The starting design is a 93-residue minibinder against a BolA-like family protein from Candidatus Endolissoclinum faulkneri.

Target sequence: MTIAETIQIKLQKAFAPSMMEITDESDMHIGHAGKRSESETHFRIIIVSPIFDKLSRVQRYRMVHNVIANELENAVHAVSMMLCSPNEFWKKN

Starting design: RRLREYYERQAREEFGDLFDEELDEFRRRKPSDGEIEELIEYGEELLNRRISRIRRAARAAGTDDPEVLENFREQIEAARAVFERLVEELRSL

Computed backbone of the complex, before any changes:
């Protein structure tokens, strides 16, 4: 099972999101002419979940980091996250 | 030195978009002390995780080569310097 699949399963279970997107962005951070780099080191994560309601951005980031702590400790170097409540997401859209 | 700039860029990436977004927000409105401390605390968690990863890589390399050991030390120092500058910026608001 890939790291992305593991992250998806963990985040789906933890947040029961109404919308979630996980993108491996490792190639965008290589930038340097095909240097053979590890895949699955940089992710972009979008989660829309009512669990985030009334939580600060930092609190939301901490919840996600706790859920995928093992992946962050071992292979994943960076995550870019958009963590919204449904109200926030629908107002923006 | 060019390596130091590279190490600092990599370390800054791991603090990620959250710090960029929160700093932009905090420049537009005065943050509470609690908001600043919450972000600093999260940043300390990220810094400690990066340092831990660097130390594991150094142990896995298993070398006494002083140039290699110095590069690992510079990576740690770069990570600390980046974090210290972020904290200074937050406290100057």
């Amino acid at each position: 099972m890939t790291i992305a699949e593991t992250i998806q399963i963990k985040l789906q279970k933890a947040f029961a999101p109404s919308m979630m997107e996980i993108t491996d962005e490792s190639d965008m951070h290589i930038g340097h002419a095909g240097k053979r780099s590890e895949s699955e080191t940089h992710f972009r994560i979008i989660i829309v979940s009512p669990i985030f309601d009334k939580l600060s951005r930092v609190q939301r980031y901490r919840m996600v980091h706790n859920v995928i702590a093992n992946e962050l400790e071992n292979a994943v170097h960076a995550v870019s996250m958009m963590l919204c409540s449904p109200n926030e997401f629908w107002k923006k859209n | 030195r060019r390596l130091r700039e590279y190490y600092e860029r990599q370390a800054r990436e791991e603090f990620g978009d959250l710090f960029d977004e929160e700093l932009d927000e905090f420049r537009r409105r005065k943050p509470s002390d609690g908001e600043i401390e919450e972000l600093i605390e999260y940043g300390e968690e990220l810094l400690n995780r990066r340092i831990s990863r660097i130390r594991r890589a150094a142990r896995a390399a298993g070398t006494d080569d002083p140039e290699v050991l110095e590069n690992f030390r510079e990576q740690i120092e770069a990570a600390r310097a980046v974090f210290e500058r972020l904290v200074e910026e937050l406290r100057s608001l």

Two binder helices meet the target. On helix 1, Glu13 and Asp17 hydrogen bond to the target's strand residues His42 and Ser80. Binder Leu18, Leu39 and Tyr42 gather around target Val58, on a helix that also presents Arg57, Tyr61 and Arg62. Further along helix 2, arginines reach target His65, Leu72 and Glu73. All structures and binding outcomes here are computed predictions, not measurements.

## Mutant 1

Binder Glu21, which grazes target Arg57 and Tyr61, goes to Gln. Glu38, which hydrogen bonds to target Ser56 and lies against Val58, goes to Lys. The pair is predicted to be neutral and is not kept. Gln21 hydrogen bonds to both its neighbors while Lys38 loses Ser56, so gains and losses may cancel.

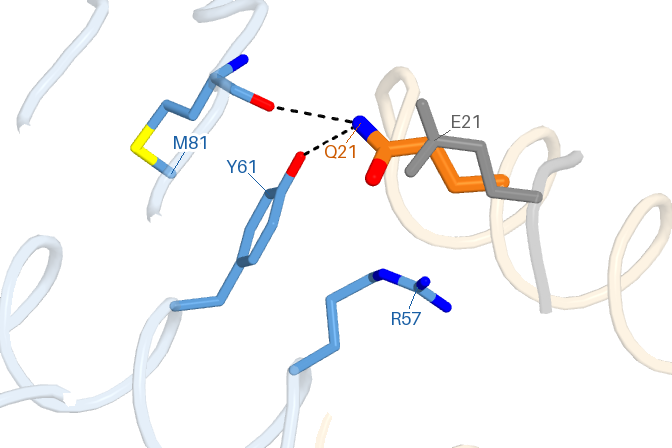
Glu21 to Gln beside Arg57, Tyr61 and Met81, with the old side chain gray, the new one orange and target residues blue. In every panel, a dashed line is a polar contact in that particular model; the text goes by what most predictions agree on, which may be fewer bonds.

## Mutant 2

The mutations are Leu18 to Tyr and Glu22 to Tyr. The leucine rests on target Arg57, Val58 and Tyr61, and the glutamate forms a salt bridge with Arg57. Predicted affinity decreases. No reliable complex emerges, though two large rings could plausibly crowd this patch.

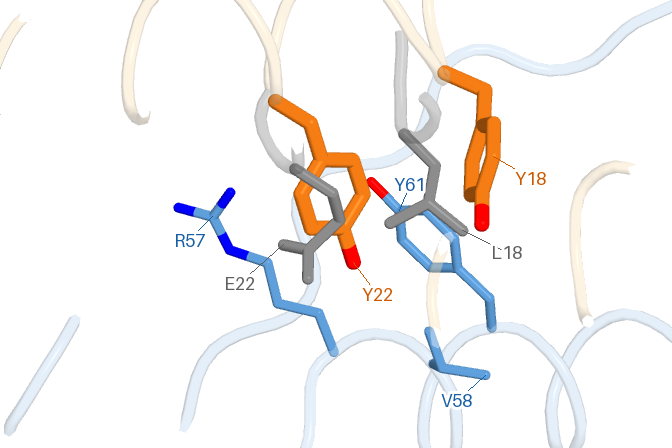
Leu18 to Tyr and Glu22 to Tyr, with target Arg57, Val58 and Tyr61.

## Mutant 3

On helix 2, Glu41 to Trp replaces a salt-bridge partner of target Arg62, and Leu46 to Phe enlarges a residue that only brushes His65. This is expected to be a much weaker binder. Its placement is uncertain, so added bulk is only a possible cause.

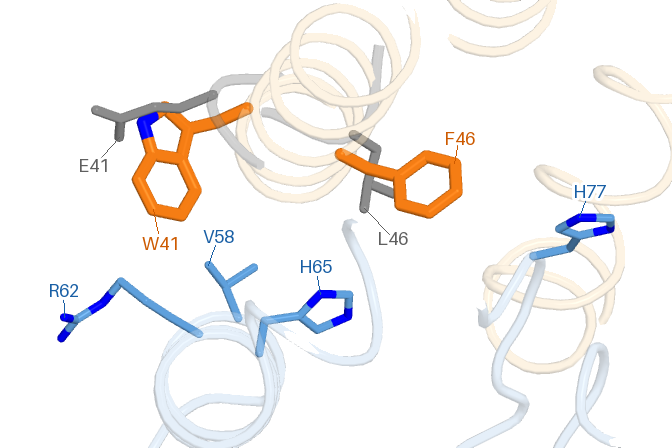
Glu41 to Trp and Leu46 to Phe, with target Val58, Arg62, His65 and His77.

## Mutant 4

Gln10 to Arg changes a helix 1 residue with no consistent target contact. The mutation is predicted to be harmless, without benefit. Arginine finds no partner either, which may explain the tie, although binder Glu13 loses its bond to target His42. The starting design remains the working design.

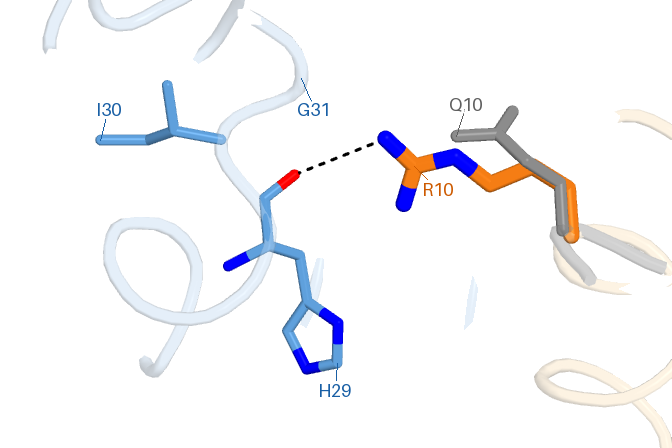
Gln10 to Arg near target His29, Ile30 and Gly31.

## Mutant 5

Glu21, at the fringe of target Arg57 and Tyr61, goes to Thr. Arg53, which hydrogen bonds to the backbone of target Leu72, goes to Lys. Predicted affinity increases, and this becomes the working design.

Thr21 settles against Arg57, while Lys53 keeps the backbone bond and also lies against Glu73. Binder Asp17 gains a bond to the target's Met81 backbone, and Glu41 loses its salt bridge. A closer fit at either mutated site could be responsible.

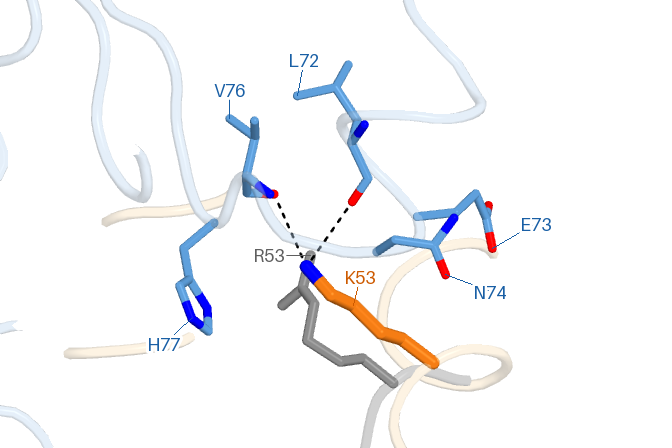
Arg53 to Lys among target Leu72, Glu73, Asn74, Val76 and His77.

## Mutant 6

Tyr42 to His alters the binder ring that covers target Val58, Tyr61, Arg62 and His65 and hydrogen bonds to the last. The change is predicted to be strongly deleterious. Histidine loses both the Tyr61 contact and the hydrogen bond. The smaller, more polar ring probably fills this site poorly.

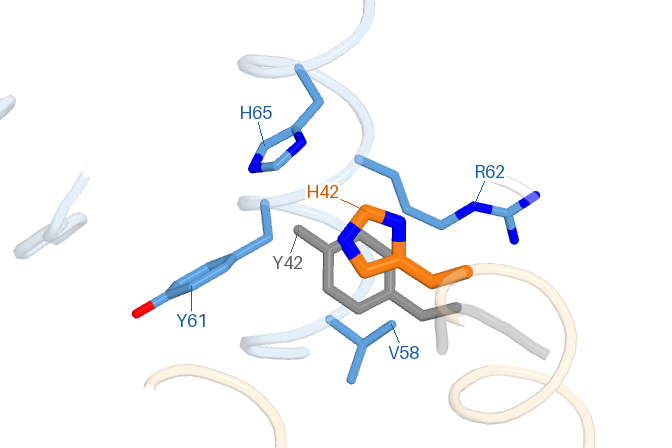
Tyr42 to His against target Val58, Tyr61, Arg62 and His65.

## Mutant 7

Glu22 to Gln and Glu38 to Gln remove two charges, the first paired with target Arg57, the second beside Ser56 and Val58. Predicted affinity is lower. Gln38 keeps its contacts, and Gln22 still touches Arg57 without the salt bridge. Weaker attraction to this arginine-rich helix is one possible explanation.

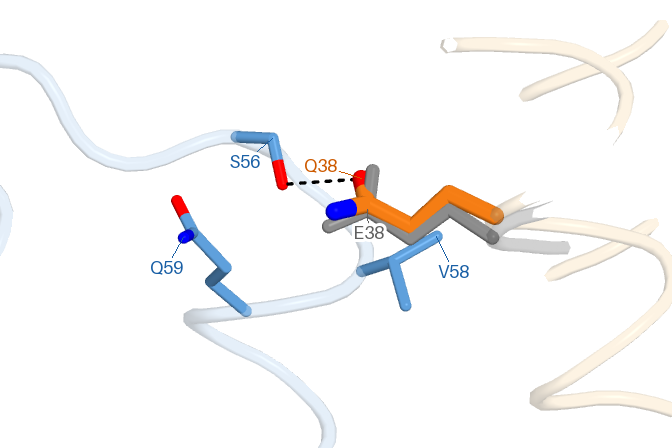
Glu38 to Gln beside target Ser56, Val58 and Gln59.

## Mutant 8

Asp17, now hydrogen bonded to target Tyr61, Ser80 and the Met81 backbone, goes to Glu. Glu45, salt-bridged to target Arg62, goes to Lys. Together they are predicted to be very harmful, and the binder finds no dependable position. The longer acid may overshoot its partners, or Arg62 may repel the lysine.

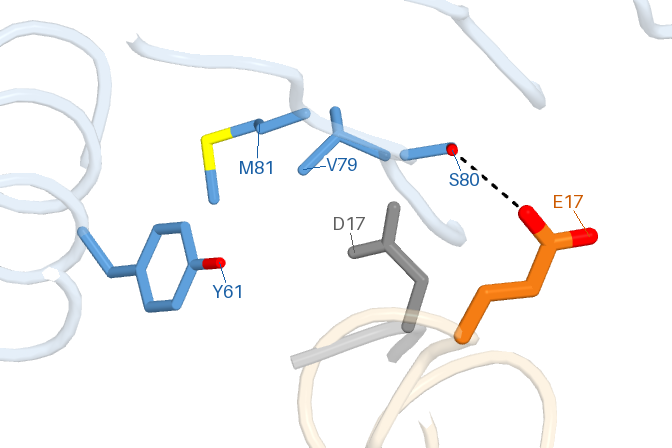
Asp17 to Glu, with target Tyr61, Val79, Ser80 and Met81.

## Mutant 9

Glu22 to Gln, at target Arg57, is now paired with Tyr42 to Phe, which removes the hydroxyl from the ring bonded to target His65. The combination is predicted to be beneficial and is carried forward.

Gln22 hydrogen bonds to Arg57, and Phe42 still covers Val58, Tyr61, Arg62 and His65. The ring's coverage therefore seems more important than its hydrogen bond. Gln22 also appeared in mutant 7, so its value may depend on context, and neither mutation is isolated here.

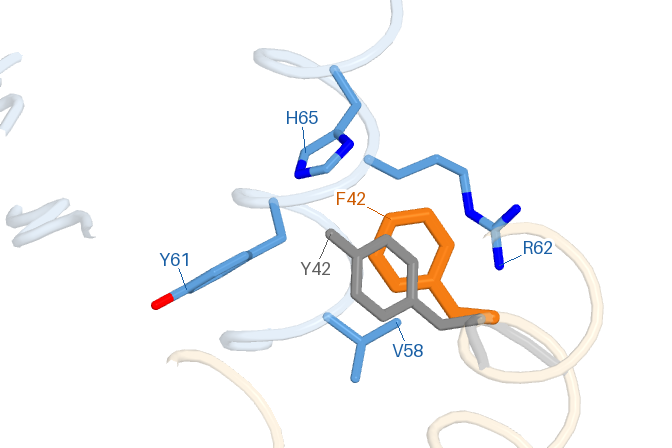
Tyr42 to Phe against target Val58, Tyr61, Arg62 and His65.

## Mutant 10

Lys53 to Trp replaces the side chain that bonds to the target's Leu72 backbone and lies along Glu73. The result is expected to be a weaker binder. Tryptophan bonds to the Glu73 backbone instead and leans on target His77, while binder Gln10 loses the contacts it has by now made with His77. The bulky ring may disturb that interaction.

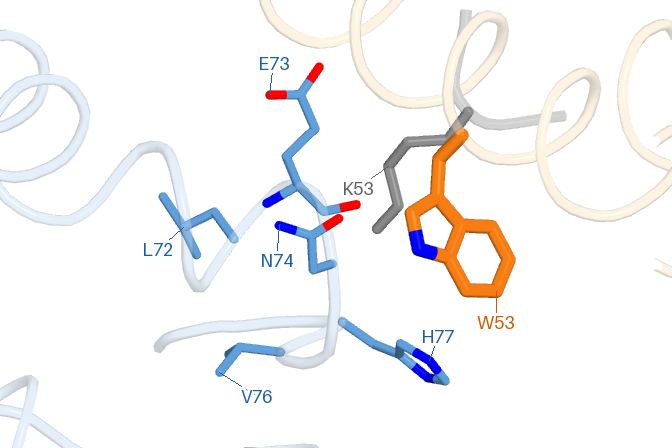
Lys53 to Trp among target Leu72, Glu73, Asn74, Val76 and His77.

## Mutant 11

Gln10 to Asn shortens a residue that holds target His77 through both side chain and backbone. Predicted affinity is about unchanged, and Gln10 stays. Only the backbone hydrogen bond survives, suggesting that the side-chain contacts add little.

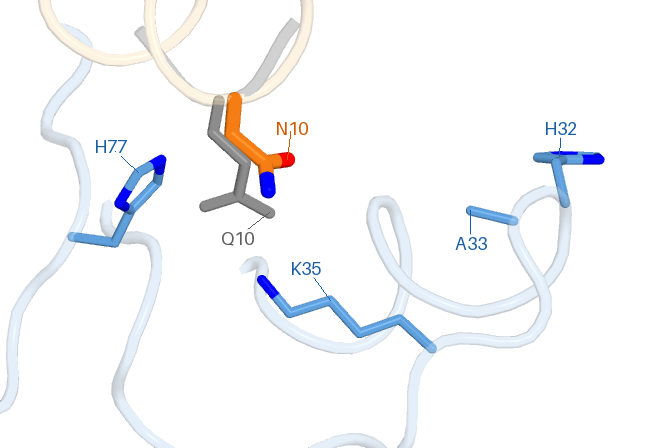
Gln10 to Asn near target His32, Ala33, Lys35 and His77.

## Mutant 12

Asp17, which meets target Tyr61, Ser80 and Met81, goes to Val. Arg56, which engages both the charge and the backbone of target Glu73, goes to Tyr. Predicted affinity decreases sharply, with no trustworthy arrangement of the complex. Valine's side chain cannot hydrogen bond and tyrosine lacks the positive charge, so either loss could matter.

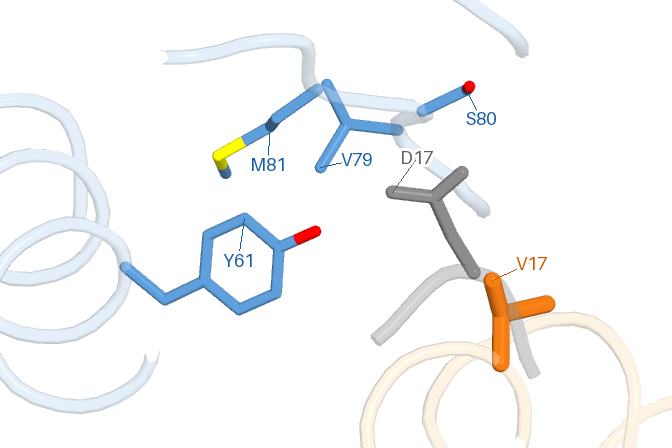
Asp17 to Val, with target Tyr61, Val79, Ser80 and Met81.

## Mutant 13

Glu13, hydrogen bonded to target His29, His42 and His77, goes to Ile. Phe42, spread across the target helix around Tyr61, goes to Leu. The pair is predicted to be highly deleterious. The model cannot place this binder reliably, but losing the polar bonds or the broad ring could account for the drop.

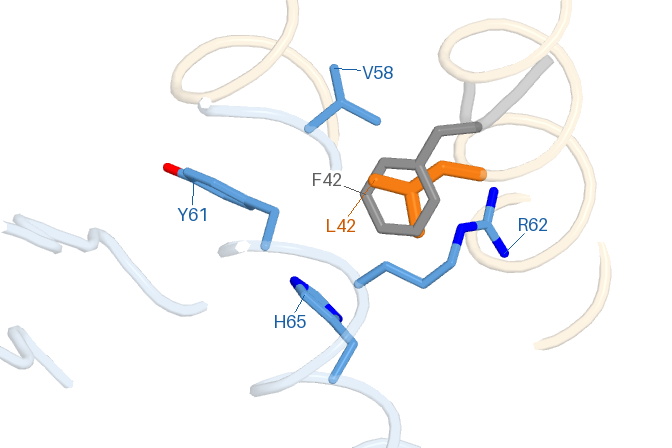
Phe42 to Leu, with target Val58, Tyr61, Arg62 and His65.

## Mutant 14

Lys53 to Asn and Arg56 to Tyr change two binder residues that contact target Glu73 and bond to the nearby backbone. Predicted affinity is much lower. Asn53 merely touches Glu73, Tyr56 has no stable partner, and helix 1 loses part of its hold on target His77. This region appears to favor long, positive side chains.

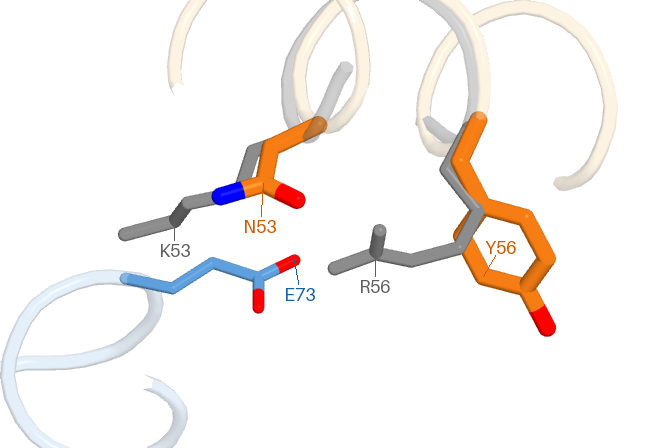
Lys53 to Asn and Arg56 to Tyr near target Glu73, with the old binder overlaid on the new pose.

## Mutant 15

Ser52 to Arg lengthens a helix 2 residue that makes no lasting target contact. The mutation is predicted to be helpful and joins the working design.

Arg52 forms a salt bridge with target Glu73. Binder Arg49 now lies against Leu72 and Glu73, and Lys53 adds a bond to the target's Val76 backbone. Arginine likely supplies the reach and charge that serine lacked.

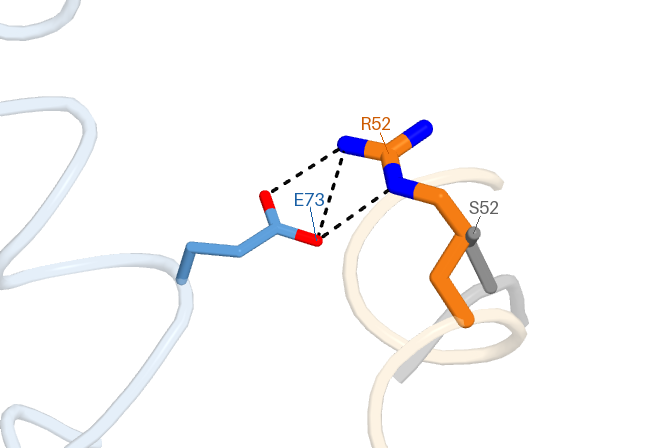
Ser52 to Arg beside target Glu73.

## Mutant 16

Gln10 to Arg and Glu14 to Val replace two binder residues resting on target His77. This mutant is expected to be a far weaker binder. Neither new residue holds the target, and binder Tyr6 and Glu13 lose their histidine contacts too, as though this end of helix 1 has loosened. Arg10 was tolerated earlier, before this position engaged His77, so the cause cannot be assigned to Val14 alone.

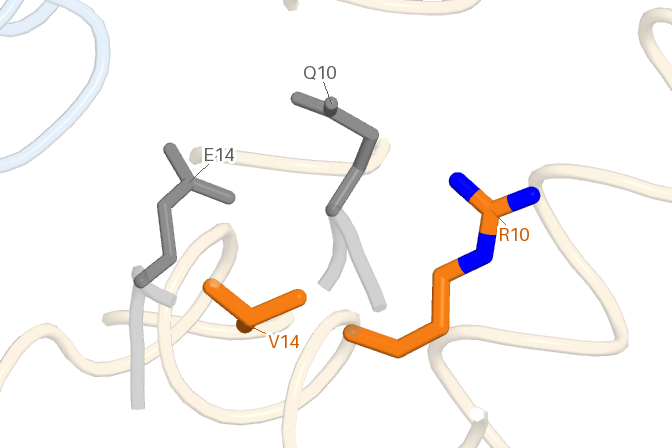
Gln10 to Arg and Glu14 to Val, with the old binder overlaid on the new pose and no target residue close enough to draw.

## The final design

Mutant 15 is the best overall, carrying Thr21, Gln22, Phe42, Arg52 and Lys53. Its interface is confidently modeled, and its predicted affinity is much higher than the starting design's.

Final sequence: RRLREYYERQAREEFGDLFDTQLDEFRRRKPSDGEIEELIEFGEELLNRRIRKIRRAARAAGTDDPEVLENFREQIEAARAVFERLVEELRSL

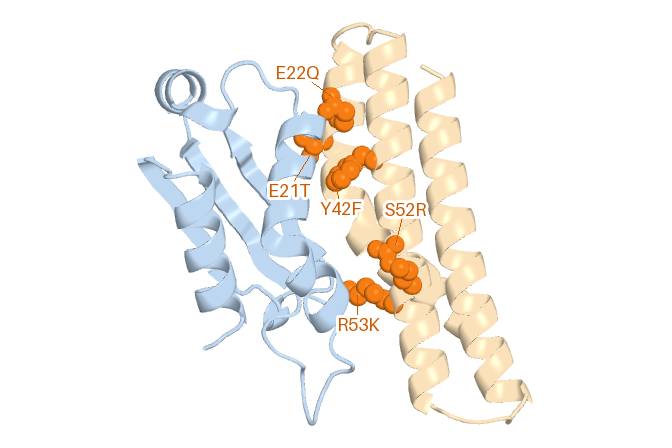
The whole final complex, with the target pale blue, the binder pale orange and the side chains changed from the start as orange spheres.

The predictions favor a full-sized aromatic ring at binder position 42, over target Val58, Tyr61, Arg62 and His65, with Leu18 and Leu39 packing nearby. Phenylalanine serves well there, while histidine does not. They also favor long, positive side chains at 49, 52, 53 and 56, around target Glu73 and the neighboring backbone, with Arg52 the one gain traced to a single mutation.

The favored design keeps Asp17 at target Tyr61 and Met81, Glu13 and Glu14 by the target's histidines, Glu45 opposite Arg62, and polar Thr21 and Gln22 against Arg57. The evidence for these comes from paired mutations and is less specific. The predictions argue against adding bulky rings at the tested contacts, replacing the helix 1 acids at 13, 14 and 17 with nonpolar residues, or stripping positive charge from around Glu73.